The target is a GntR family transcriptional regulator from Actinomycetes; the sequence used may be one domain of it.

Target: MLFRVDVAAAEPLADQIAAQVRGGIMRGELAAGERLPAARELADVLDVNLHTVLRAYARLRDEDLIELRRGRGAVVRGDADAARLRLAELAREFVREARRQGLGETEMLEIVREARP

Starting antibody, heavy and light variable domains, each numbered sequentially along its chain: VH: EVQLVESGGGLVQPGGSLRLSCAASGFTSITGSTHWVRQAPGKGLEWVAEFDYDYYMEYYADSVKGRFTISADTSKNTAYLQMNSLRAEDTAVYYCARDKSTWTGGYRPSHFAYWGQGTLVTVSS VL: DIQMTQSPSSLSASVGDRVTITCRASQSIRNSVAWYQQKPGKAPKLLIYSASTLQSGVPSRFSGSRSGTDFTLTISSLQPEDFATYYCQQDGGDVITFGQGTKVEIK

Co-folded model of the target and the binder:
């Protein structure tokens, strides 16, 4: 799996890294039990601050997508739910676009409610 | 040329605190982990704690969780073990050790190629 | 936690003897075993890692092997400087554990 960052993008670099890991899990490029790169190694490859990578990994751990294991590093959890992760990602995309359009939470919820068949 | 030197041992009463230091020299890069391993008088070896430089994570044996804190200052090539709420059973020679592990099939088992000389901690009233 | 049952607890042998020390892991740990030598008043010294790999600078009379969850340290021809206590160590799980040690005495 290859990682990239766009320093010109509005999205923080740590969020860009975390989003790529989520995408890799959804697409099956990162299997359960698979190890992410060492934080220093990834920071060197991406030319970003080490703390940026550590923040991305901490976020993924807090989302229960990875765990930090002694001797195994940052590993994809066996209970990561690709279908639920896909729904969460679609929701983030929706919120991002709705906010770009100036919609508040109430308006977003109405749009979701109206999307029922 | 690679050396680890522990310091900070001594006599302390139960419930007291000590801070151990492990000064490292001769390493060209900071990777892998620093560990603390202790040996009670006349007893075997017991792993205590690990600081993982690759992921900046701390790990502890159950016997010391909540009482001991491992940390590192990479700018000084020094690791620390803060020991609080000390008990008589914590009496031991404390060694710091560095692994020489490399990743094998997504796993990095620790094996301690480098050891300090040890520092004695005595917990006694 | 994974237990390492080391045997024997002590042995006496003559210079030139073949010495064998064993550790049994309580569950599968692949090759995640190291062996150490410790002399009185000194820090342990790494002999073998990854079950069978000889550490740099360690004499070739030391060797390690694995059969399932049984691990063996062998000294093919015991020397006077091999008087020491030997420990196995595992790192196949969440915590590191050591065997209880084997004291080797030279007759």
């Amino acid at each position: 799996m290859l990682f990239r960052v766009d320093v010109a993008a509005a999205e923080p670099l740590a969020d860009q890294i975390a989003a790529q890991v989520r995408g890799g899990i959804m697409r099956g490029e990162l299997a359960a039990g698979e190890r992410l790169p060492a934080a220093r190694e990834l920071a060197d490859v991406l030319d970003v601050n080490l703390h940026t990578v550590l923040r991305a990994y901490a976020r993924l751990r807090d989302e229960d997508l990875i765990e930090l294991r002694r001797g195994r590093g940052a590993v994809v959890r066996g209970d990561a739910d690709a279908a639920r992760l896909r729904l969460a990602e679609l929701a983030r995309e929706f919120v991002r676009e709705a906010r770009r359009q100036g919609l508040g939470e109430t308006e977003m919820l109405e749009i979701v409610r109206e999307a029922r068949p | 040329e690679v050396q680890l030197v522990e310091s900070g041992g001594g006599l302390v009463q139960p419930g007291g605190s000590l801070r151990l230091s492990c000064a490292a020299s001769g390493f060209t890069s900071i990777t892998g982990s620093t560990h603390w391993v202790r040996q009670a008088p006349g007893k075997g070896l017991e792993w205590v704690a690990e600081f993982d430089y690759d992921y900046y994570m701390e790990y502890y044996a159950d016997s010391v969780k909540g009482r001991f804190t491992i940390s590192a200052d990479t700018s000084k090539n020094t690791a620390y073990l803060q020991m609080n709420s000390l008990r008589a059973e914590d009496t031991a020679v404390y060694y710091c050790a560095r692994d020489k592990s490399t990743w094998t099939g997504g796993y990095r088992p620790s094996h301690f190629a480098y050891w300090g000389q040890g520092t004695l901690v005595t917990v006694s009233s | 936690d994974i237990q390492m049952t080391q045997s024997p607890s002590s042995l006496s042998a003559s210079v030139g003897d073949r010495v064998t020390i064993t550790c049994r892991a309580s569950q599968s740990i692949r090759n995640s075993v190291a062996w150490y030598q410790q002399k009185p008043g000194k820090a342990p010294k790494l002999l073998i890692y990854s079950a069978s790999t000889l550490q740099s600078g360690v004499p070739s009379r030391f060797s390690g092997s694995r059969s399932g969850t049984d691990f063996t340290l062998t000294i093919s021809s015991l020397q006077p400087e091999d008087f020491a206590t030997y420990y196995c160590q595992q790192d196949g799980g969440d915590v590191i554990t050591f065997g209880q040690g084997t004291k080797v005495e030279i007759k």

All structures, and all effects on binding, are computed estimates that have not been tested by experiment.

## Round 1: heavy Y55V/Y107F

With heavy Y55V/Y107F, binding was predicted to weaken greatly against the parent, here the starting design. The parent stayed. Heavy Tyr55, in CDR-H2, had bonded through its side chain to the backbone of target Leu36 and Ala38, and lay against Pro37, Ala38, Tyr57, Leu68, Gly73 and Ala74. Heavy Tyr107, in CDR-H3, rested on target Arg72. The variant gave no trustworthy complex, so its contacts can't be read. Valine is small and has no polar group, so it probably couldn't replace what Tyr55 did, but the round doesn't separate the two changes.

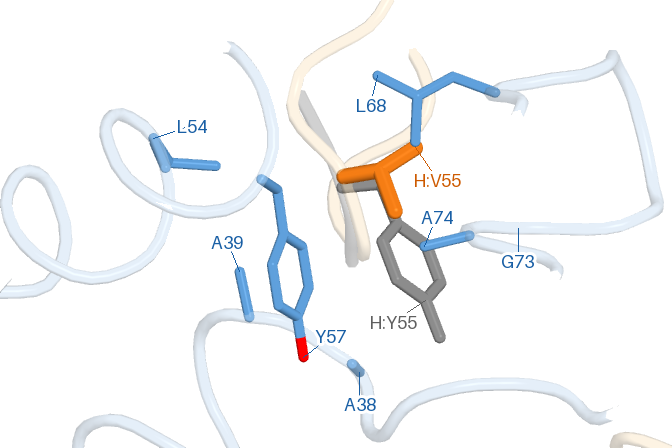
Heavy Y55V near target Ala38, Ala39, Leu54, Tyr57, Leu68, Gly73 and Ala74, with the old side chain gray, the new one orange and the target's residues blue. The close-ups each come from a single predicted structure, whose polar contacts are dashed; the description keeps to bonds found in a majority of the models.

## Round 2: heavy Y107D

Looking at heavy Y107D, the predicted verdict on binding was unfavorable, by a clear margin, and the parent stayed. The tyrosine had packed on target Arg72. An aspartate might have been expected to suit an arginine, yet the model didn't settle on a reliable placement. Opposite charge alone was evidently not enough here, perhaps because the smaller side chain gave up the tyrosine's contact surface.

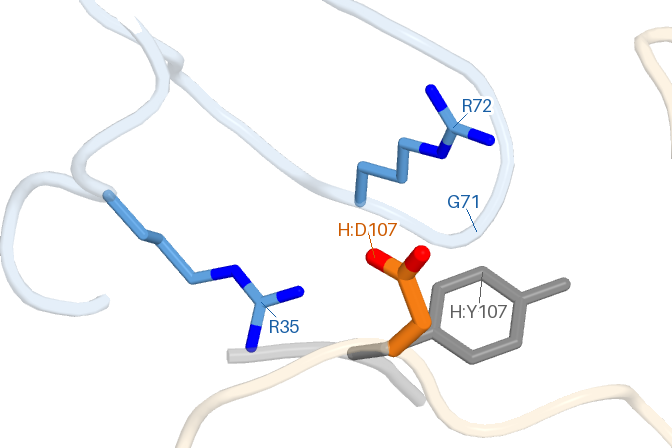
Heavy Y107D near target Arg35, Gly71 and Arg72.

## Round 3: heavy Y107R

For heavy Y107R, the predicted effect on binding was favorable, a clear gain, and this design became the new parent. Heavy Arg107 still packed on target Arg72, as the tyrosine had, but it also put two positive charges close together. That should count against it, so the listed contacts don't explain the gain.

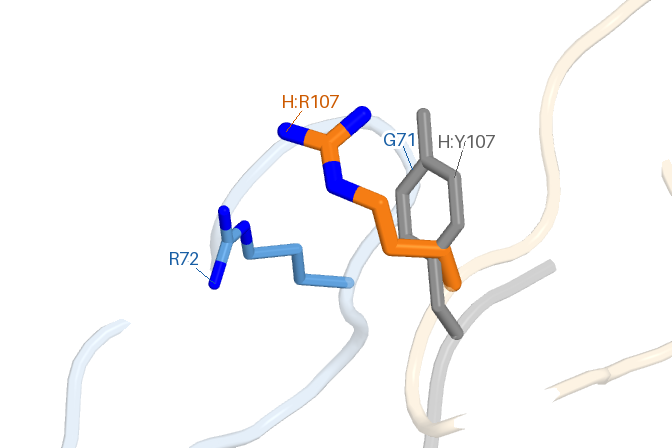
Heavy Y107R near target Gly71 and Arg72.

## Round 4: heavy S110Q

Applied to the parent, heavy S110Q was predicted to be neutral for binding, and it wasn't carried forward. Heavy Ser110, in CDR-H3, made only slight contact with target Arg70, and glutamine did no more. The longer polar side chain apparently found no new partner.

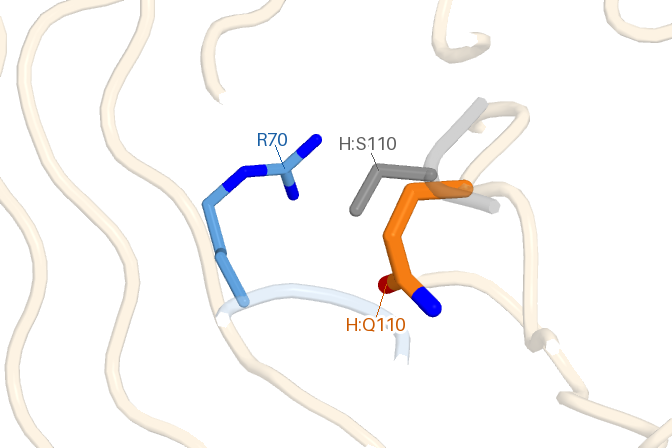
Heavy S110Q near target Arg70.

## Round 5: heavy R107P/R108E

The complex with heavy R107P/R108E was predicted to be much looser than the parent's, so the parent stayed. Heavy Arg107 had packed on target Arg72, while its neighbor heavy Arg108 shared a backbone-to-backbone hydrogen bond with target Gly71. No dependable complex came out for the variant. Proline is rigid and may have disturbed the loop, though the pair can't be split from this result.

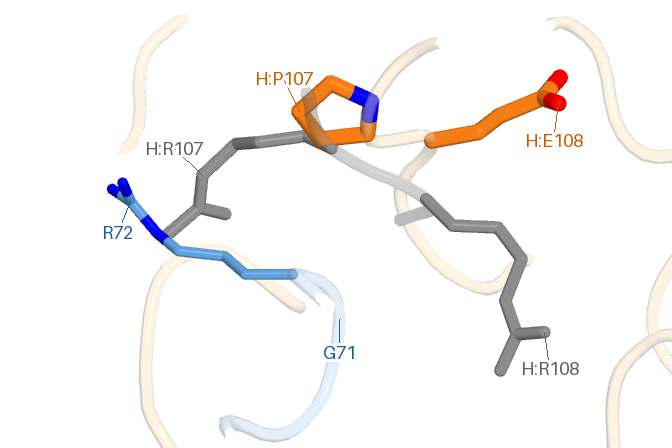
Heavy R107P/R108E, laid onto the earlier design's pose, near target Gly71 and Arg72.

## Round 6: heavy W103T/light D94N

With heavy W103T/light D94N, binding was predicted to weaken greatly, and the parent stayed. Heavy Trp103, in CDR-H3, had covered target Arg35, Gly71, Arg72 and Gly73. Light Asp94, in CDR-L3, had paired its charge with target Arg69 and bonded through its backbone to Arg70. The variant's position on the target was too uncertain to interpret. Threonine offers far less surface than tryptophan, and asparagine lacks aspartate's charge; either loss could have contributed.

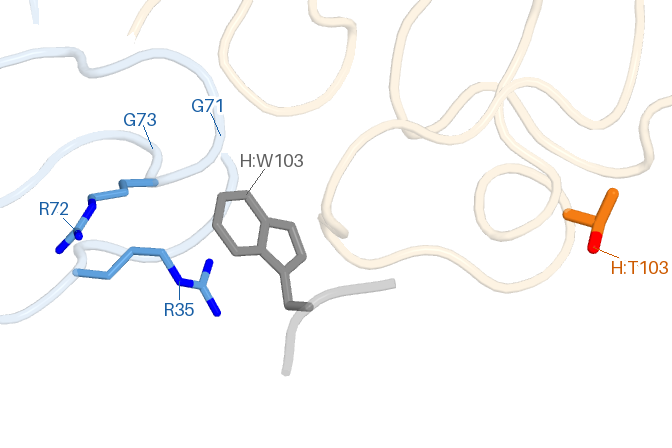
Heavy W103T, laid onto the earlier design's pose, near target Arg35, Gly71, Arg72 and Gly73.

## Round 7: heavy Y55S

Looking at heavy Y55S, the predicted verdict was strongly unfavorable, and the parent stayed. In this parent, heavy Tyr55 bonded to target Arg35 and to the backbone of Leu36, and packed against Pro37, Ala38, Tyr57, Leu68, Gly73 and Ala74. Serine left the model without a credible binding arrangement. It keeps a hydroxyl but loses the aromatic ring, which suggests that the ring matters at this spot.

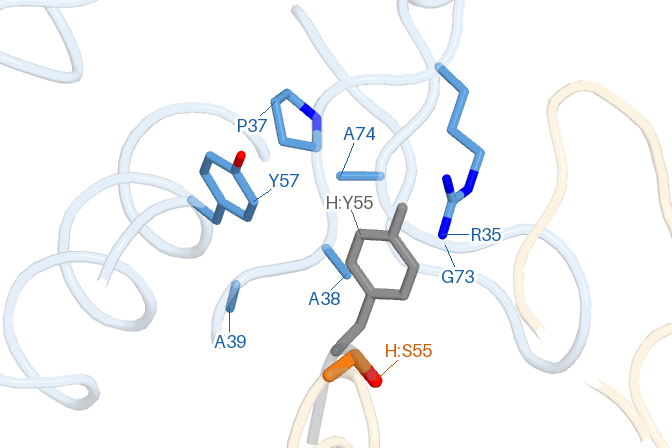
Heavy Y55S near target Arg35, Pro37, Ala38, Ala39, Tyr57, Gly73 and Ala74.

## Round 8: heavy R107Y/R108D

For heavy R107Y/R108D, the predicted effect on binding was unfavorable, and heavily so. The parent stayed. The first change restored the starting tyrosine at 107, facing target Arg72; the second put an acid at 108, where the parent's backbone bonded to that of target Gly71. The model couldn't place the variant reliably. Tyrosine at 107 had been tolerated in the starting design, so aspartate at 108 may have done much of the harm, but it wasn't tried alone.

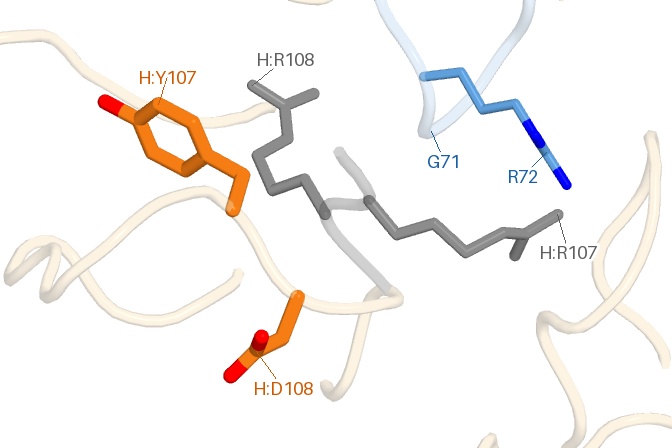
Heavy R107Y/R108D, laid onto the earlier design's pose, near target Gly71 and Arg72.

## Round 9: heavy Y55P

Applied to the parent, heavy Y55P was predicted to disfavor binding strongly, and it was dropped. The same tyrosine contacts were at stake as in round 7: the bonds to target Arg35 and the Leu36 backbone, and the broad packing around Pro37, Ala38 and Tyr57. Again no convincing complex was found. Proline has neither an aromatic ring nor a hydroxyl, so it probably could supply neither kind of contact.

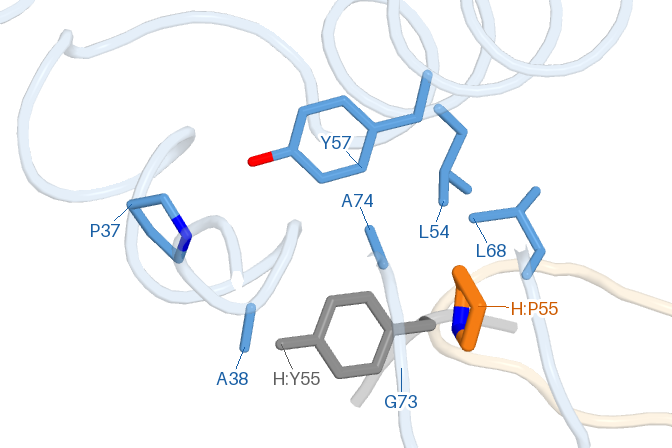
Heavy Y55P near target Pro37, Ala38, Leu54, Tyr57, Leu68, Gly73 and Ala74.

## Round 10: heavy Y59R/S110E

The complex with heavy Y59R/S110E was predicted to be much looser than the parent's, and the parent stayed. Heavy Tyr59, in CDR-H2, had packed on target Arg69 and Arg70, while heavy Ser110 grazed Arg70. The variant's contacts couldn't be resolved with any confidence. An arginine at 59 would bring positive charge to two target arginines, a likely source of repulsion, but the share due to S110E is unknown.

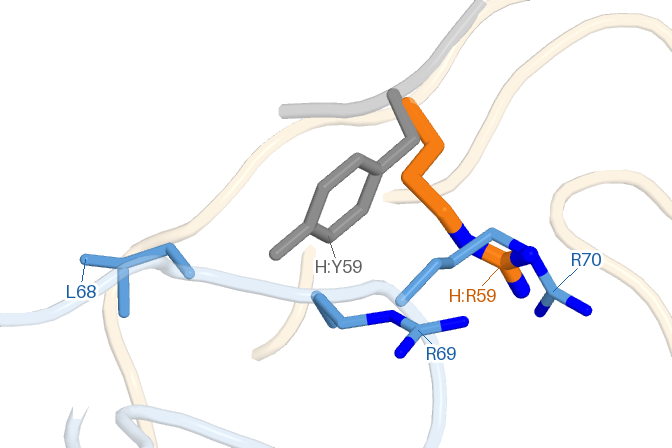
Heavy Y59R, laid onto the earlier design's pose, near target Leu68, Arg69 and Arg70.

## Round 11: heavy R107Y/light V33L

With heavy R107Y/light V33L, binding was predicted to weaken clearly, and the parent stayed. Heavy Tyr107 still packed on target Arg72. Light Val33, in CDR-L1, had no lasting contact with the target, and neither did leucine. The drop agrees with round 3, where arginine at 107 was favored over tyrosine, but the contacts again don't show why.

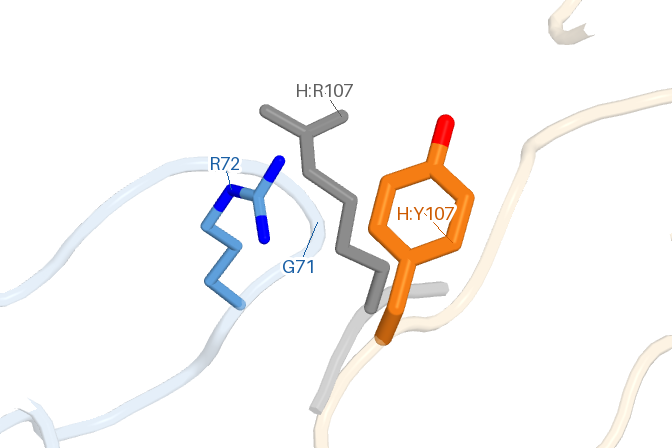
Heavy R107Y near target Gly71 and Arg72.

## Round 12: heavy Y55N/light I96V

Looking at heavy Y55N/light I96V, the predicted verdict was strongly unfavorable, and the parent stayed. This time the contacts could be read. Heavy Asn55 packed only on target Ala38 and bonded to the backbone of Ala39, losing the tyrosine's other contacts. Light Val96, in CDR-L3, only brushed target Arg70, where isoleucine had packed. Heavy Asp54 gained a salt bridge with target Arg40, yet the total still fell, perhaps because asparagine is too small to replace the aromatic surface.

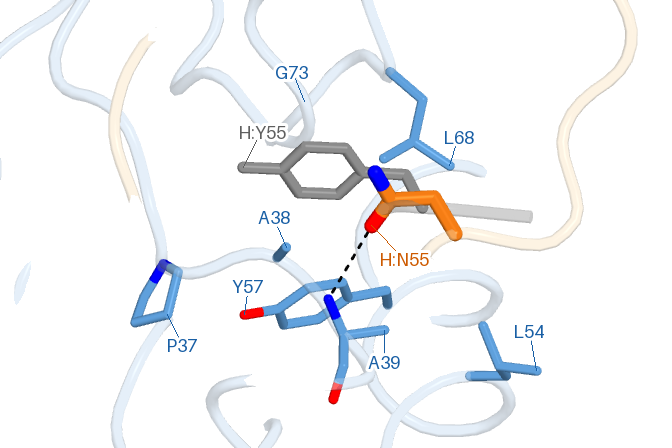
Heavy Y55N near target Pro37, Ala38, Ala39, Leu54, Tyr57, Leu68 and Gly73.

## Round 13: light D91S/V95T

For light D91S/V95T, the predicted effect on binding was favorable, a clear gain, and this design became the new parent. Light Asp91, in CDR-L3, had formed a salt bridge with target Arg70; light Ser91 instead bonded to it through its backbone. Light residue 95 made only marginal contact before and after. Heavy Ser110 also gained a hydrogen bond to Arg70. Heavy Glu50 still offered that arginine a negative charge, which may be why losing one acid was affordable. The two changes weren't separated.

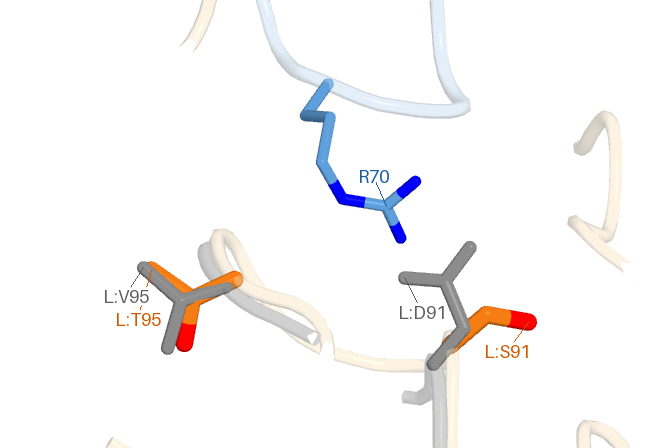
Light D91S/V95T near target Arg70.

## Round 14: heavy R108L/light S91E

Applied to the parent, heavy R108L/light S91E was predicted to disfavor binding strongly, and the parent stayed. Heavy Leu108 kept the backbone bond to target Gly71 and packed on it as well. Light Glu91 lost the backbone bond to Arg70 and hardly met that residue, while heavy Arg107 now sat near Arg70 with the same charge. That lost bond and the added repulsion may account for part of the drop, though not clearly for its size.

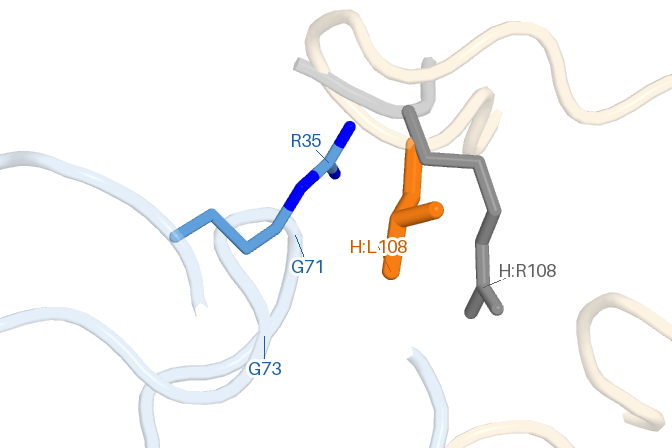
Heavy R108L near target Arg35, Gly71 and Gly73.

## Round 15: heavy Y59G

The complex with heavy Y59G was predicted to be much looser than the parent's, and the parent stayed. Heavy Tyr59 had packed on target Arg69 and Arg70. Glycine has no side chain to do this, and no reliable complex was obtained. Here the change stood alone, so the loss points to the tyrosine itself.

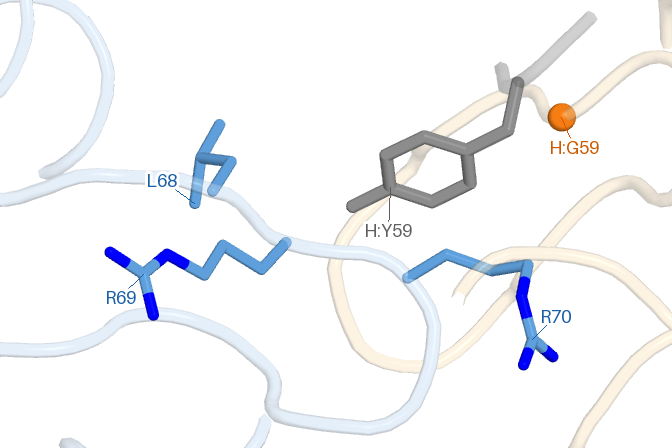
Heavy Y59G near target Leu68, Arg69 and Arg70.

## Round 16: heavy M57S/light G92E

With heavy M57S/light G92E, binding was predicted to improve clearly, and this design became the new parent. Heavy Ser57, in CDR-H2, still packed on target Leu68, as methionine had. Light Glu92, in CDR-L3, touched target Arg70 only lightly, as glycine had, but its negative charge may help near so many arginines. Heavy Tyr55 gained packing on Leu36 and lost it on Leu68. Neither change was tested alone.

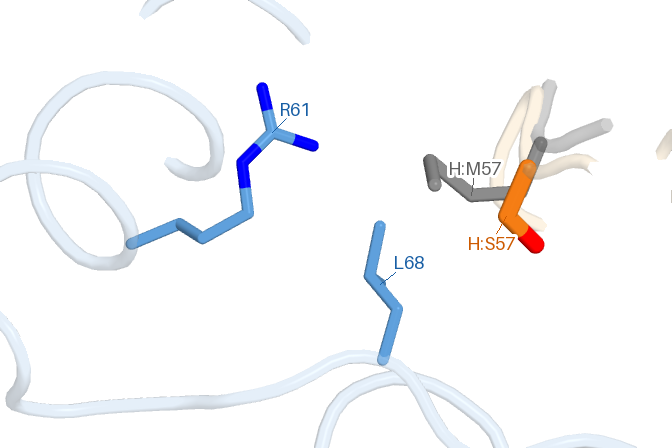
Heavy M57S near target Arg61 and Leu68.

## Final design

The round 16 design was the overall best, with binding predicted to be far stronger than at the start. It carries heavy Y107R/M57S and light D91S/V95T/G92E.

Final antibody, heavy and light variable domains: VH: EVQLVESGGGLVQPGGSLRLSCAASGFTSITGSTHWVRQAPGKGLEWVAEFDYDYYSEYYADSVKGRFTISADTSKNTAYLQMNSLRAEDTAVYYCARDKSTWTGGRRPSHFAYWGQGTLVTVSS VL: DIQMTQSPSSLSASVGDRVTITCRASQSIRNSVAWYQQKPGKAPKLLIYSASTLQSGVPSRFSGSRSGTDFTLTISSLQPEDFATYYCQQSEGDTITFGQGTKVEIK

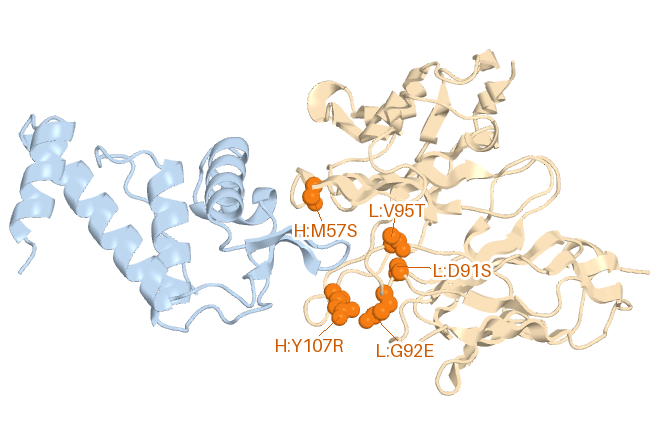
The whole final complex, with the target pale blue, the binder pale orange and the side chains that differ from the start shown as orange spheres.

## What this target wants from a binder

The predictions favor a binder that fills the pocket around target Pro37, Ala38 and Tyr57 with an aromatic side chain that can also hydrogen bond. Heavy Tyr55 did this, and valine, serine, proline and asparagine all fared far worse, serine and proline as single changes. Heavy Tyr59 is the second anchor, lying over target Arg69 and Arg70; glycine failed there alone, and arginine failed alongside another change.

The target's face is rich in arginine, so acids help where they can pair with it: heavy Glu50 with Arg70 and light Asp94 with Arg69. Glu50 was never varied, and Asp94 only together with Trp103. More acid isn't always better. Aspartate at heavy 107 was unfavorable, and light 91 did well as serine, though that came with a second change.

At heavy 107, the predictions favor arginine over tyrosine or aspartate, despite the nearby Arg72 and for reasons the contacts don't reveal. Heavy 103 probably needs a broad aromatic, and heavy 108 is best left as arginine, but every test of either position included another change. Heavy 57 and light 92 appear to accept small polar and acidic residues respectively, again judged only as a pair.

The main things to avoid are small or rigid replacements at heavy 55, loss of the ring at heavy 59, and several changes at once in the heavy 107 and 108 stretch.